# Reshaping a minibinder against a Kocuria DUF2087 protein

The target is a DUF2087 domain-containing protein from Kocuria, possibly just one domain of it.

Target sequence: MPGLPVRWVDDVVAAVARRVVRPGEAVAESALNERLRMFVLDVAFFRRHAVDMGVLRRAPDGTRYELTED

Starting binder: MSELLKKIIKAFEKLSEEEKKMYREIASDVGMSIEEFLKMFAEYAEEHGYSLPFEPEPKDPRAKIAFNILQNMLKQ

The predicted pose of the binder on its target:
Amino acid sequence: MPGLPVRWVDDVVAAVARRVVRPGEAVAESALNERLRMFVLDVAFFRRHAVDMGVLRRAPDGTRYELTED
Amino acid sequence: MSELLKKIIKAFEKLSEEEKKMYREIASDVGMSIEEFLKMFAEYAEEHGYSLPFEPEPKDPRAKIAFNILQNMLKQ
Repeated sequence: MPGLPVRWVDDVVAAVARRVVRPGEAVAESALNERLRMFVLDVAFFRRHAVDMGVLRRAPDGTRYELTED
Repeated sequence: MSELLKKIIKAFEKLSEEEKKMYREIASDVGMSIEEFLKMFAEYAEEHGYSLPFEPEPKDPRAKIAFNILQNMLKQ
């Protein structure tokens, strides 16, 4: 195996995010947390990183999360 | 095969079929077989000196994510 590119982690984060939030869906934080619990132990950290890297965004009402569209 | 990778493979095989399918699909989304996917976690942890289940907290955000996913997969 070649060395570990740093980007594979971000690709995994995006893959998980796309499985827990559908395109066009706005998911409440509690529901998002429950869905993420299937994949990761520290949900809050994952969610924060997904927002920081731009795969998720907080909806305008500030209480929901959405996939960032291209 | 490293001892950590053997542990990860054994833990993966104990998962429910639904959980195995979930991880296989994530691996496929990132262009890997499940074997490559599991090996990536083991190699990353070994390269950075992280051991499970001792749960040292990595400083790098991406390392924290990888470690967190691995711990969830292992279901100690």

All structures and binding effects here come from computation, not measurement.

## Round 1: I26H/D29Q/N68Q

Binder Ile26 lies against target Ala15, Val16, Arg19 and Phe39. Binder Asp29 forms a salt bridge with target Arg19, and binder Asn68 hydrogen-bonds to the target backbone at Leu41 and Asp42.

The predicted result is a large loss relative to the reference, the best design so far, which here is the starting binder. No reliable pose emerges. A polar ring in a largely nonpolar site, a missing charge and a longer amide could each contribute.

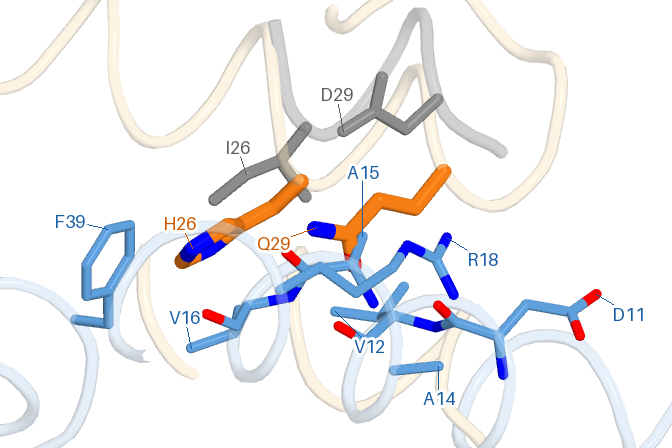
I26H/D29Q laid onto the earlier pose near target Ala15, Val16 and Phe39, with old side chains gray, new ones orange and target residues blue. In every panel, a dashed line is a polar contact in that particular model; the text counts only contacts that most of the models share.

## Round 2: M22L/N68I/Q71V

Binder Met22 rests on target Met38 and Phe39, while the binder's Asn68 bonds to the target backbone and its Gln71 grazes target Leu41.

Under these substitutions, predicted affinity drops sharply, and the binder again finds no convincing placement. Isoleucine cannot make side-chain hydrogen bonds, and both rounds so far replace Asn68, making that change a suspect.

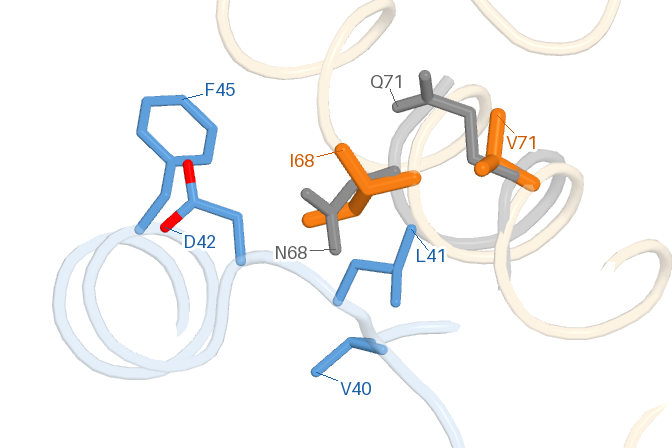
N68I/Q71V beside target Val40, Leu41 and Asp42.

## Round 3: M32Q/E47S

Binder Met32, in a loop, only brushes target Trp8. Binder Glu47, in helix 3, is similarly marginal at target Leu4.

The binder bearing this pair is predicted to outperform the reference, and both substitutions are carried forward. Gln32 hydrogen-bonds to target Trp8, and binder Phe37 gains contact with the same residue. Ser47 stays peripheral, so better engagement of the tryptophan is the likelier explanation, though neither substitution is tested alone.

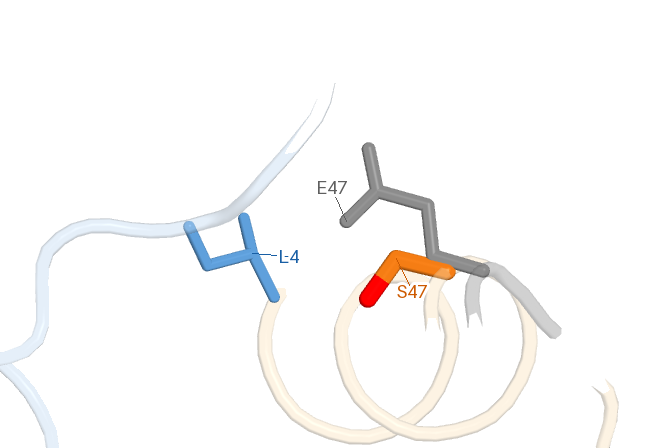
E47S near target Leu4.

## Round 4: I65V/I69T

In helix 4, binder Ile65 sits among target Val9, Val13, Phe45, Phe46 and His49, and binder Ile69 meets target Val40.

Modelled binding falls far below that of the reference. Val65 no longer reaches target Val9 or His49, and Thr69 only skims target Phe39 and Val40. Smaller side chains, one of them polar, probably leave this hydrophobic surface underfilled.

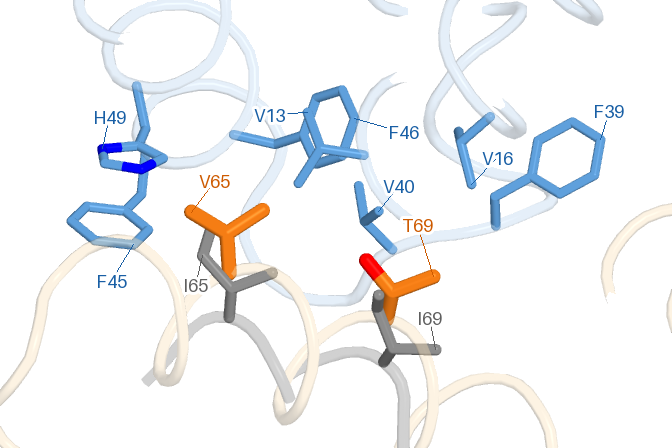
I65V/I69T among target Val13, Val40, Phe45 and Phe46.

## Round 5: F41I/N72I

Binder Phe41 leans on target Trp8. Binder Asn72 hydrogen-bonds to the target backbone at Met38 and Phe39.

Affinity is predicted to go down steeply. Ile41 hardly reaches the tryptophan, while Ile72 touches target Phe39, Val40 and Leu41 without hydrogen bonding. Losing an aromatic contact and placing a nonpolar group beside polar backbone atoms may both be costly.

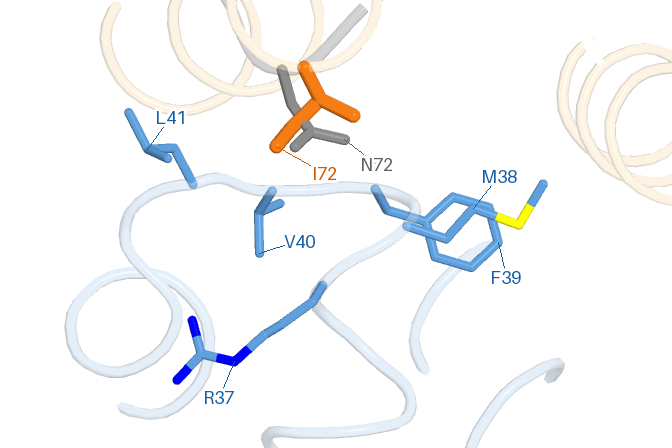
N72I beside target Met38 through Leu41.

## Round 6: V30E/E43D

Binder Val30 contacts target Asp11 and Val12, and binder Glu43 is at the fringe of target Leu4.

This variant greatly underperforms the reference in the prediction. Asp43 gains contact with the leucine, but Glu30 puts a negative charge near target Asp11 and leaves Val12. Repulsion is a plausible cause, and neighboring binder Ile26 and Asp29 also lose contacts.

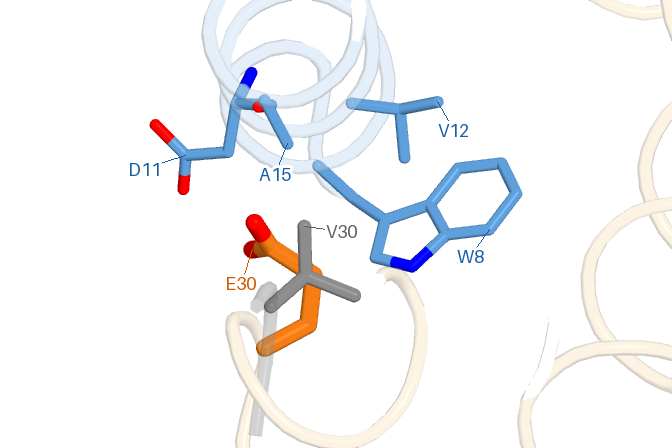
V30E near target Trp8, Asp11 and Val12.

## Round 7: Y23L/K64L/K75L

Binder Tyr23 lightly touches target Met38 and Phe39, and binder Lys64 lies along target Phe45. Binder Lys75 has no lasting partner on the target.

The computed result is a large loss in binding. Leu64 still meets target Phe45, but neither Leu23 nor Leu75 holds a contact. Other contacts shift both ways, offering no clear explanation.

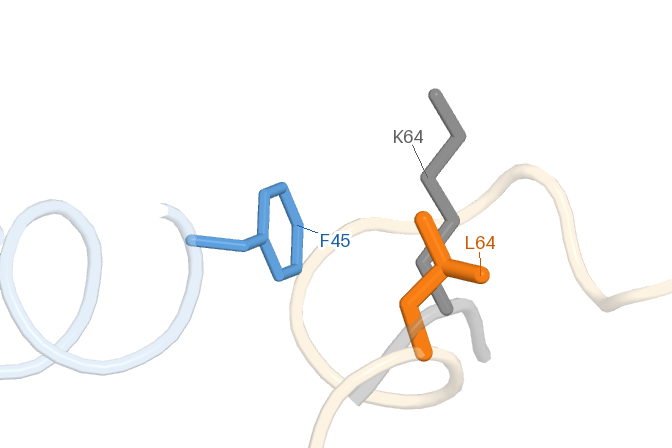
K64L beside target Phe45.

## Round 8: M22G/S51H

Binder Met22, in helix 2, covers target Met38 and Phe39, whereas binder Ser51 sits in a loop without steady target contact.

Predicted affinity goes up, and this variant becomes the reference. Gly22 scarcely touches the target and His51 stays clear. However, the binder's Glu18 and Glu19 now reach target Met38, and its Tyr23 hydrogen-bonds to that residue's backbone. Removing a side chain may let helix 2 settle closer, although a contribution from His51 cannot be excluded.

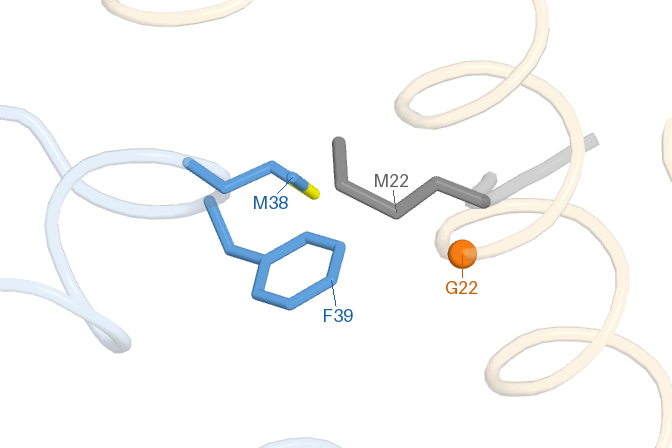
M22G next to target Met38 and Phe39.

## Round 9: E25D/A66I/N72S

Binder Glu25 forms a salt bridge with target Arg19, and binder Ala66 just reaches target Val9. Binder Asn72 bonds to the target backbone at Met38.

The binder bearing these substitutions is predicted to outperform the reference and replaces it. Asp25 keeps the salt bridge, Ile66 nestles against target Trp8 and Val9, and Ser72 contacts target Val40 and Leu41 without the old hydrogen bond. Added hydrophobic contact at position 66 is a plausible benefit, but the effects cannot be separated.

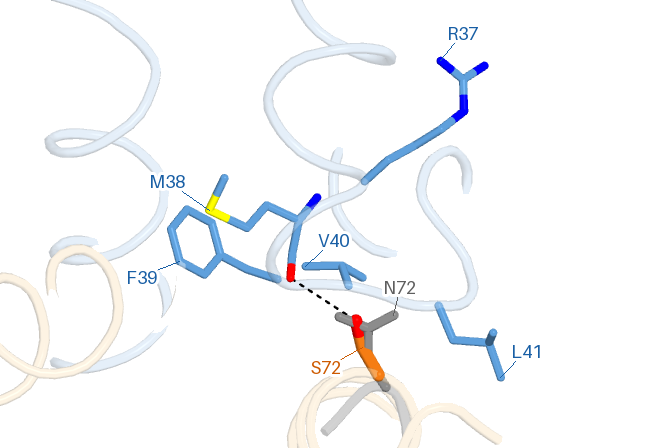
N72S beside target Met38, Val40 and Leu41.

## Round 10: I26Y/Q32L

Binder Ile26 occupies the patch around target Val16 and Phe39, and binder Gln32 hydrogen-bonds to target Trp8.

The prediction is a heavy loss against the reference, with no dependable pose. Leucine cannot make the hydrogen bond, and tyrosine may be too bulky. Together with round 1, this suggests that rings suit position 26 poorly.

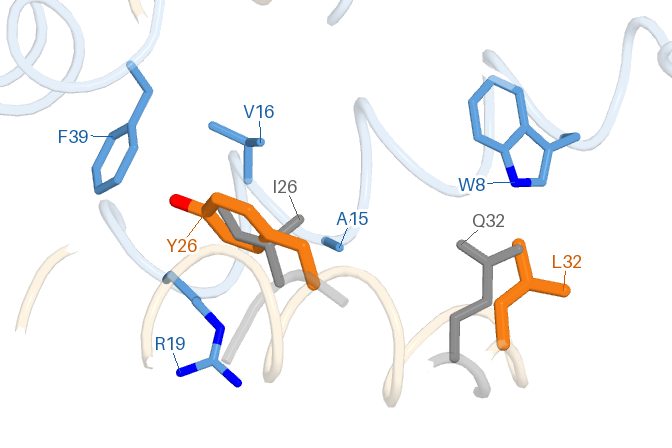
I26Y/Q32L with target Trp8, Val16 and Phe39.

## Round 11: E18T/D29Y/V30I

Binder Glu18 touches target Met38. Binder Asp29 now pairs with target Arg18, and binder Val30 meets target Asp11 and Val12.

Predicted affinity holds steady, so the reference stays. Thr18 mostly withdraws, Ile30 keeps only target Asp11, and Tyr29 spreads over target Ala15, Arg18 and Arg19. The ring's broader contact may compensate for the lost salt bridge.

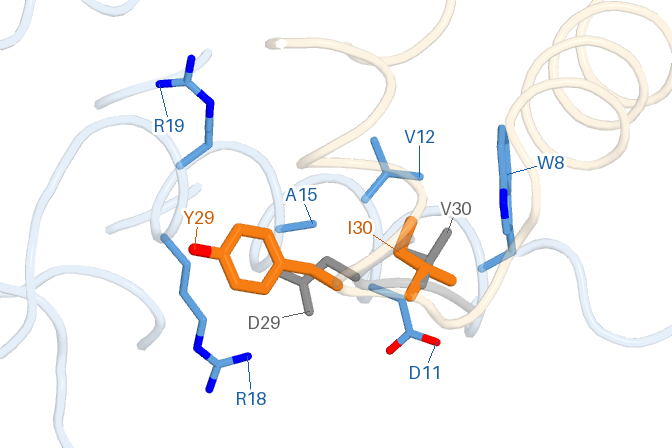
D29Y/V30I near target Asp11, Ala15, Arg18 and Arg19.

## Round 12: F37Y/I66F/Q76I

Binder Phe37 and Ile66 both contact target Trp8, with Ile66 also reaching target Val9. Binder Gln76 grazes target Leu41.

In the model, this binder trails the reference by a wide margin. Tyr37 adds target Val12 and Ile76 remains marginal, but Phe66 loses target Val9, and binder Tyr44 leaves the tryptophan. Larger side chains may crowd this aromatic cluster.

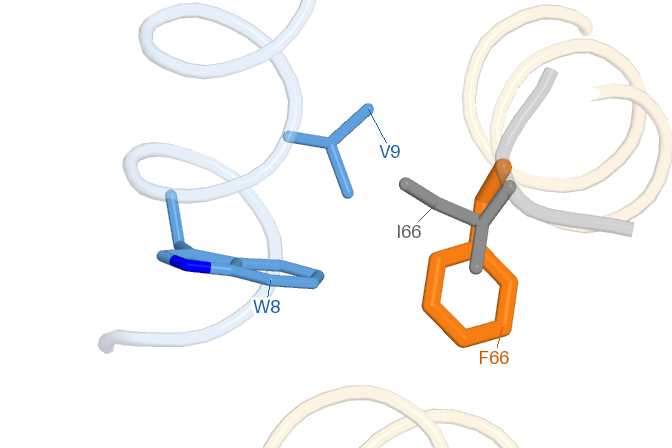
I66F against target Trp8 and Val9.

## Round 13: F37L/S72T

Binder Phe37 rests against target Trp8, and binder Ser72 against target Val40 and Leu41.

The predicted result is weaker binding than the reference. Thr72 gains a hydrogen bond to the target backbone at Leu41. Leu37, however, leaves the tryptophan, and binder Gln32 loses its bond there too, suggesting that a looser hold on target Trp8 is responsible.

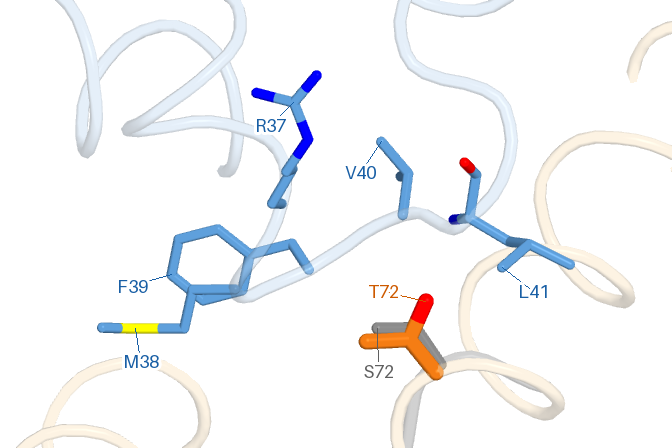
S72T near target Phe39, Val40 and Leu41.

## Round 14: P61V/R62M

Binder Pro61 skims target Phe45 and His49. Binder Arg62 lies across target Val6 and Val9 and forms a salt bridge with target Asp10.

Under this pair, computed affinity falls sharply. Val61 contacts target His49, but Met62 retains only target Val9. Methionine can imitate arginine's hydrocarbon stem but not its charge, which probably matters here. Removing proline may also alter the start of helix 4.

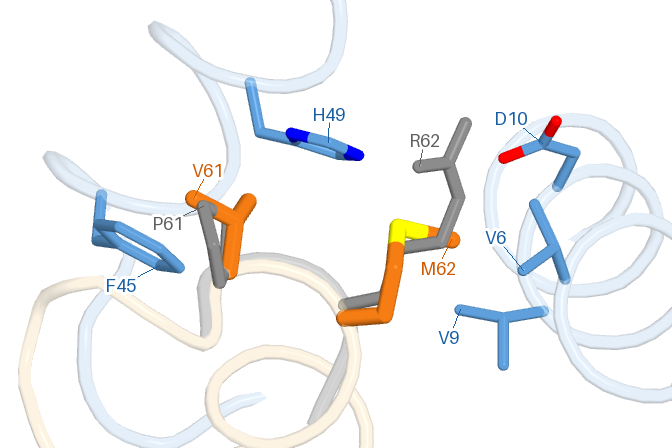
P61V/R62M near target Val9, Asp10 and His49.

## Round 15: D29A/S72L/Q76R

Binder Asp29 contacts target Ala15 and Arg18, binder Ser72 meets target Val40 and Leu41, and binder Gln76 is nearly free of the target.

This variant is expected to underperform the reference, even though Arg76 hydrogen-bonds to the target backbone at Arg37 and Met38 and Leu72 adds target Phe39. Unlike tyrosine, Ala29 offers nothing in place of the salt bridge. A large nonpolar residue at position 72 may also be unfavorable, as in round 5.

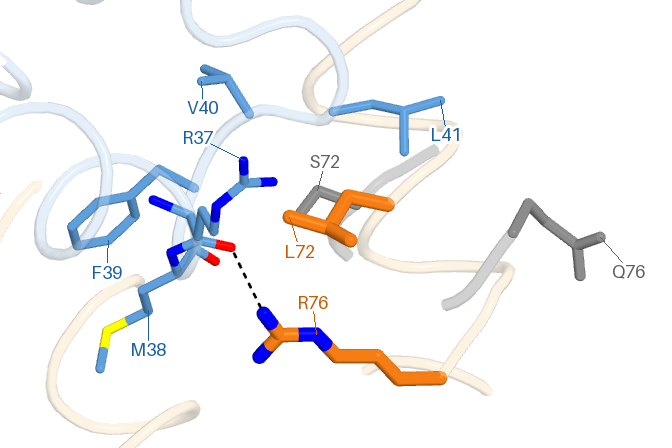
S72L/Q76R along target Arg37 through Leu41.

## Round 16: Q32I/R62H

Binder Gln32 hydrogen-bonds to target Trp8, and binder Arg62 pairs with target Asp10.

The modelled outcome is a loss in binding relative to the reference. Ile32 makes only glancing contact with the tryptophan. His62 keeps target Val6 and Val9 but trades the salt bridge for a hydrogen bond. Both polar interactions are plausibly worth preserving.

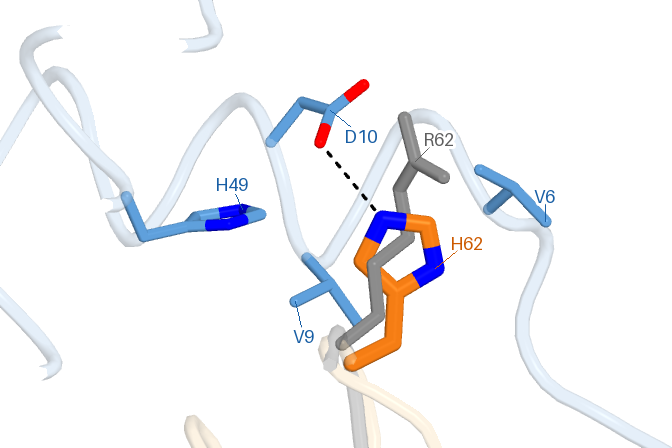
R62H beside target Val6, Val9 and Asp10.

## Round 17: Y23F/F37W

Binder Tyr23 contacts target Phe39, and binder Phe37 contacts target Trp8.

Predicted affinity goes down. Both new rings keep those partners, and Trp37 adds target Val12. Yet binder Ile26 and Asp29 slip off target Ala15, and Ile26 also leaves target Arg19. The bigger ring may displace helix 2, though the missing tyrosine hydroxyl could matter too.

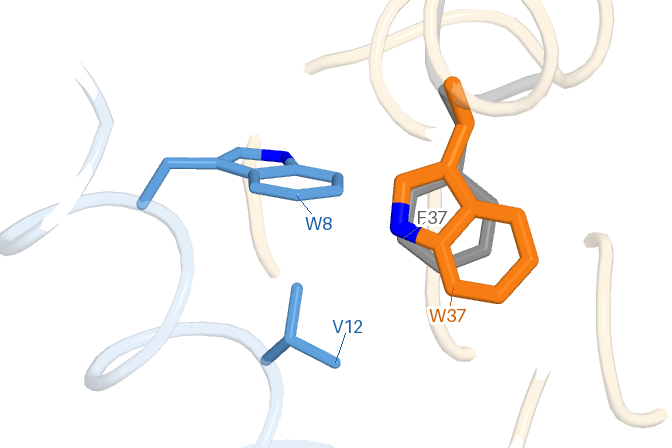
F37W against target Trp8 and Val12.

## Round 18: E19P/V30Y

Binder Glu19 lies on target Met38, and binder Val30 on target Asp11 and Val12.

The binder bearing this pair falls far short of the reference in predicted binding. Pro19 makes little contact, and Tyr30 trades target Val12 for Trp8, as glutamate did in round 6. The binder also loses its Asp29 salt bridge and Gln32 hydrogen bond. Tyrosine probably crowds the site, and proline may distort helix 2.

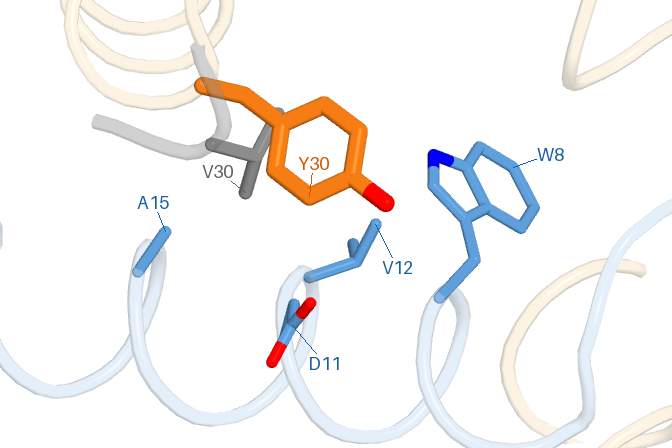
V30Y near target Trp8, Asp11 and Val12.

## Round 19: E18D/S72T

Binder Glu18 reaches target Met38, while binder Ser72 sits by target Val40 and Leu41.

The predicted result is parity with the reference, which is retained. Asp18 largely lets go of the methionine, and Thr72 again bonds to the target backbone at Leu41. Threonine thus appears tolerated, pointing to F37L as the likelier problem in round 13.

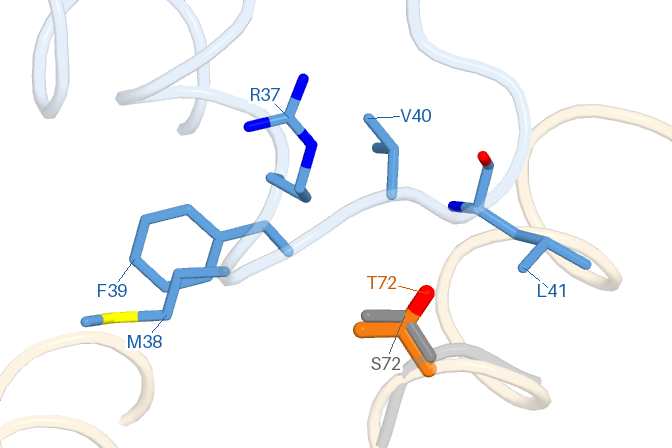
S72T alongside target Phe39, Val40 and Leu41.

## The resulting binder

The best design comes from round 9 and carries M22G/E25D/M32Q/E47S/S51H/A66I/N72S. It has a confidently modelled interface and is predicted to bind far better than the starting binder.

Final sequence: MSELLKKIIKAFEKLSEEEKKGYRDIASDVGQSIEEFLKMFAEYAESHGYHLPFEPEPKDPRAKIIFNILQSMLKQ

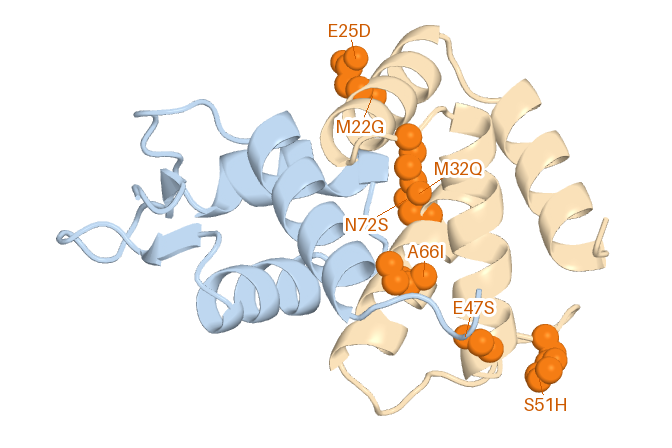
The whole final complex, with the target pale blue, the binder pale orange and side chains that differ from the start as orange spheres.

## What the predictions favor

Because every round combines substitutions, preferences at single positions remain inferences. The predictions favor enclosing target Trp8 and Val9 with the binder's Phe37, Met40, Phe41, Tyr44 and Ile66, with its Gln32 supplying a hydrogen bond to the tryptophan. Size matters: smaller and larger replacements for binder Phe37 both accompany losses.

They also favor branched hydrophobic residues at binder positions 26, 30 and 65, facing the target surfaces around Val16, Val12 and Phe46, respectively. Binder Asn68 suits the target backbone at Leu41 and Asp42, with a small polar serine or threonine nearby at position 72. Glycine at binder position 22 appears to make room for its neighbors.

Complementary charges complete the interface: binder Arg62 with target Asp10, and binder Asp25 and Asp29 with target Arg19 and Arg18, although tyrosine seems acceptable at position 29.

The predictions argue against an acid facing target Asp11, rings at binder positions 26, 30 or 66, shrinking the binder's Ile65 and Ile69 together, and replacing its Gln32, Arg62 or Asn68 with nonpolar side chains.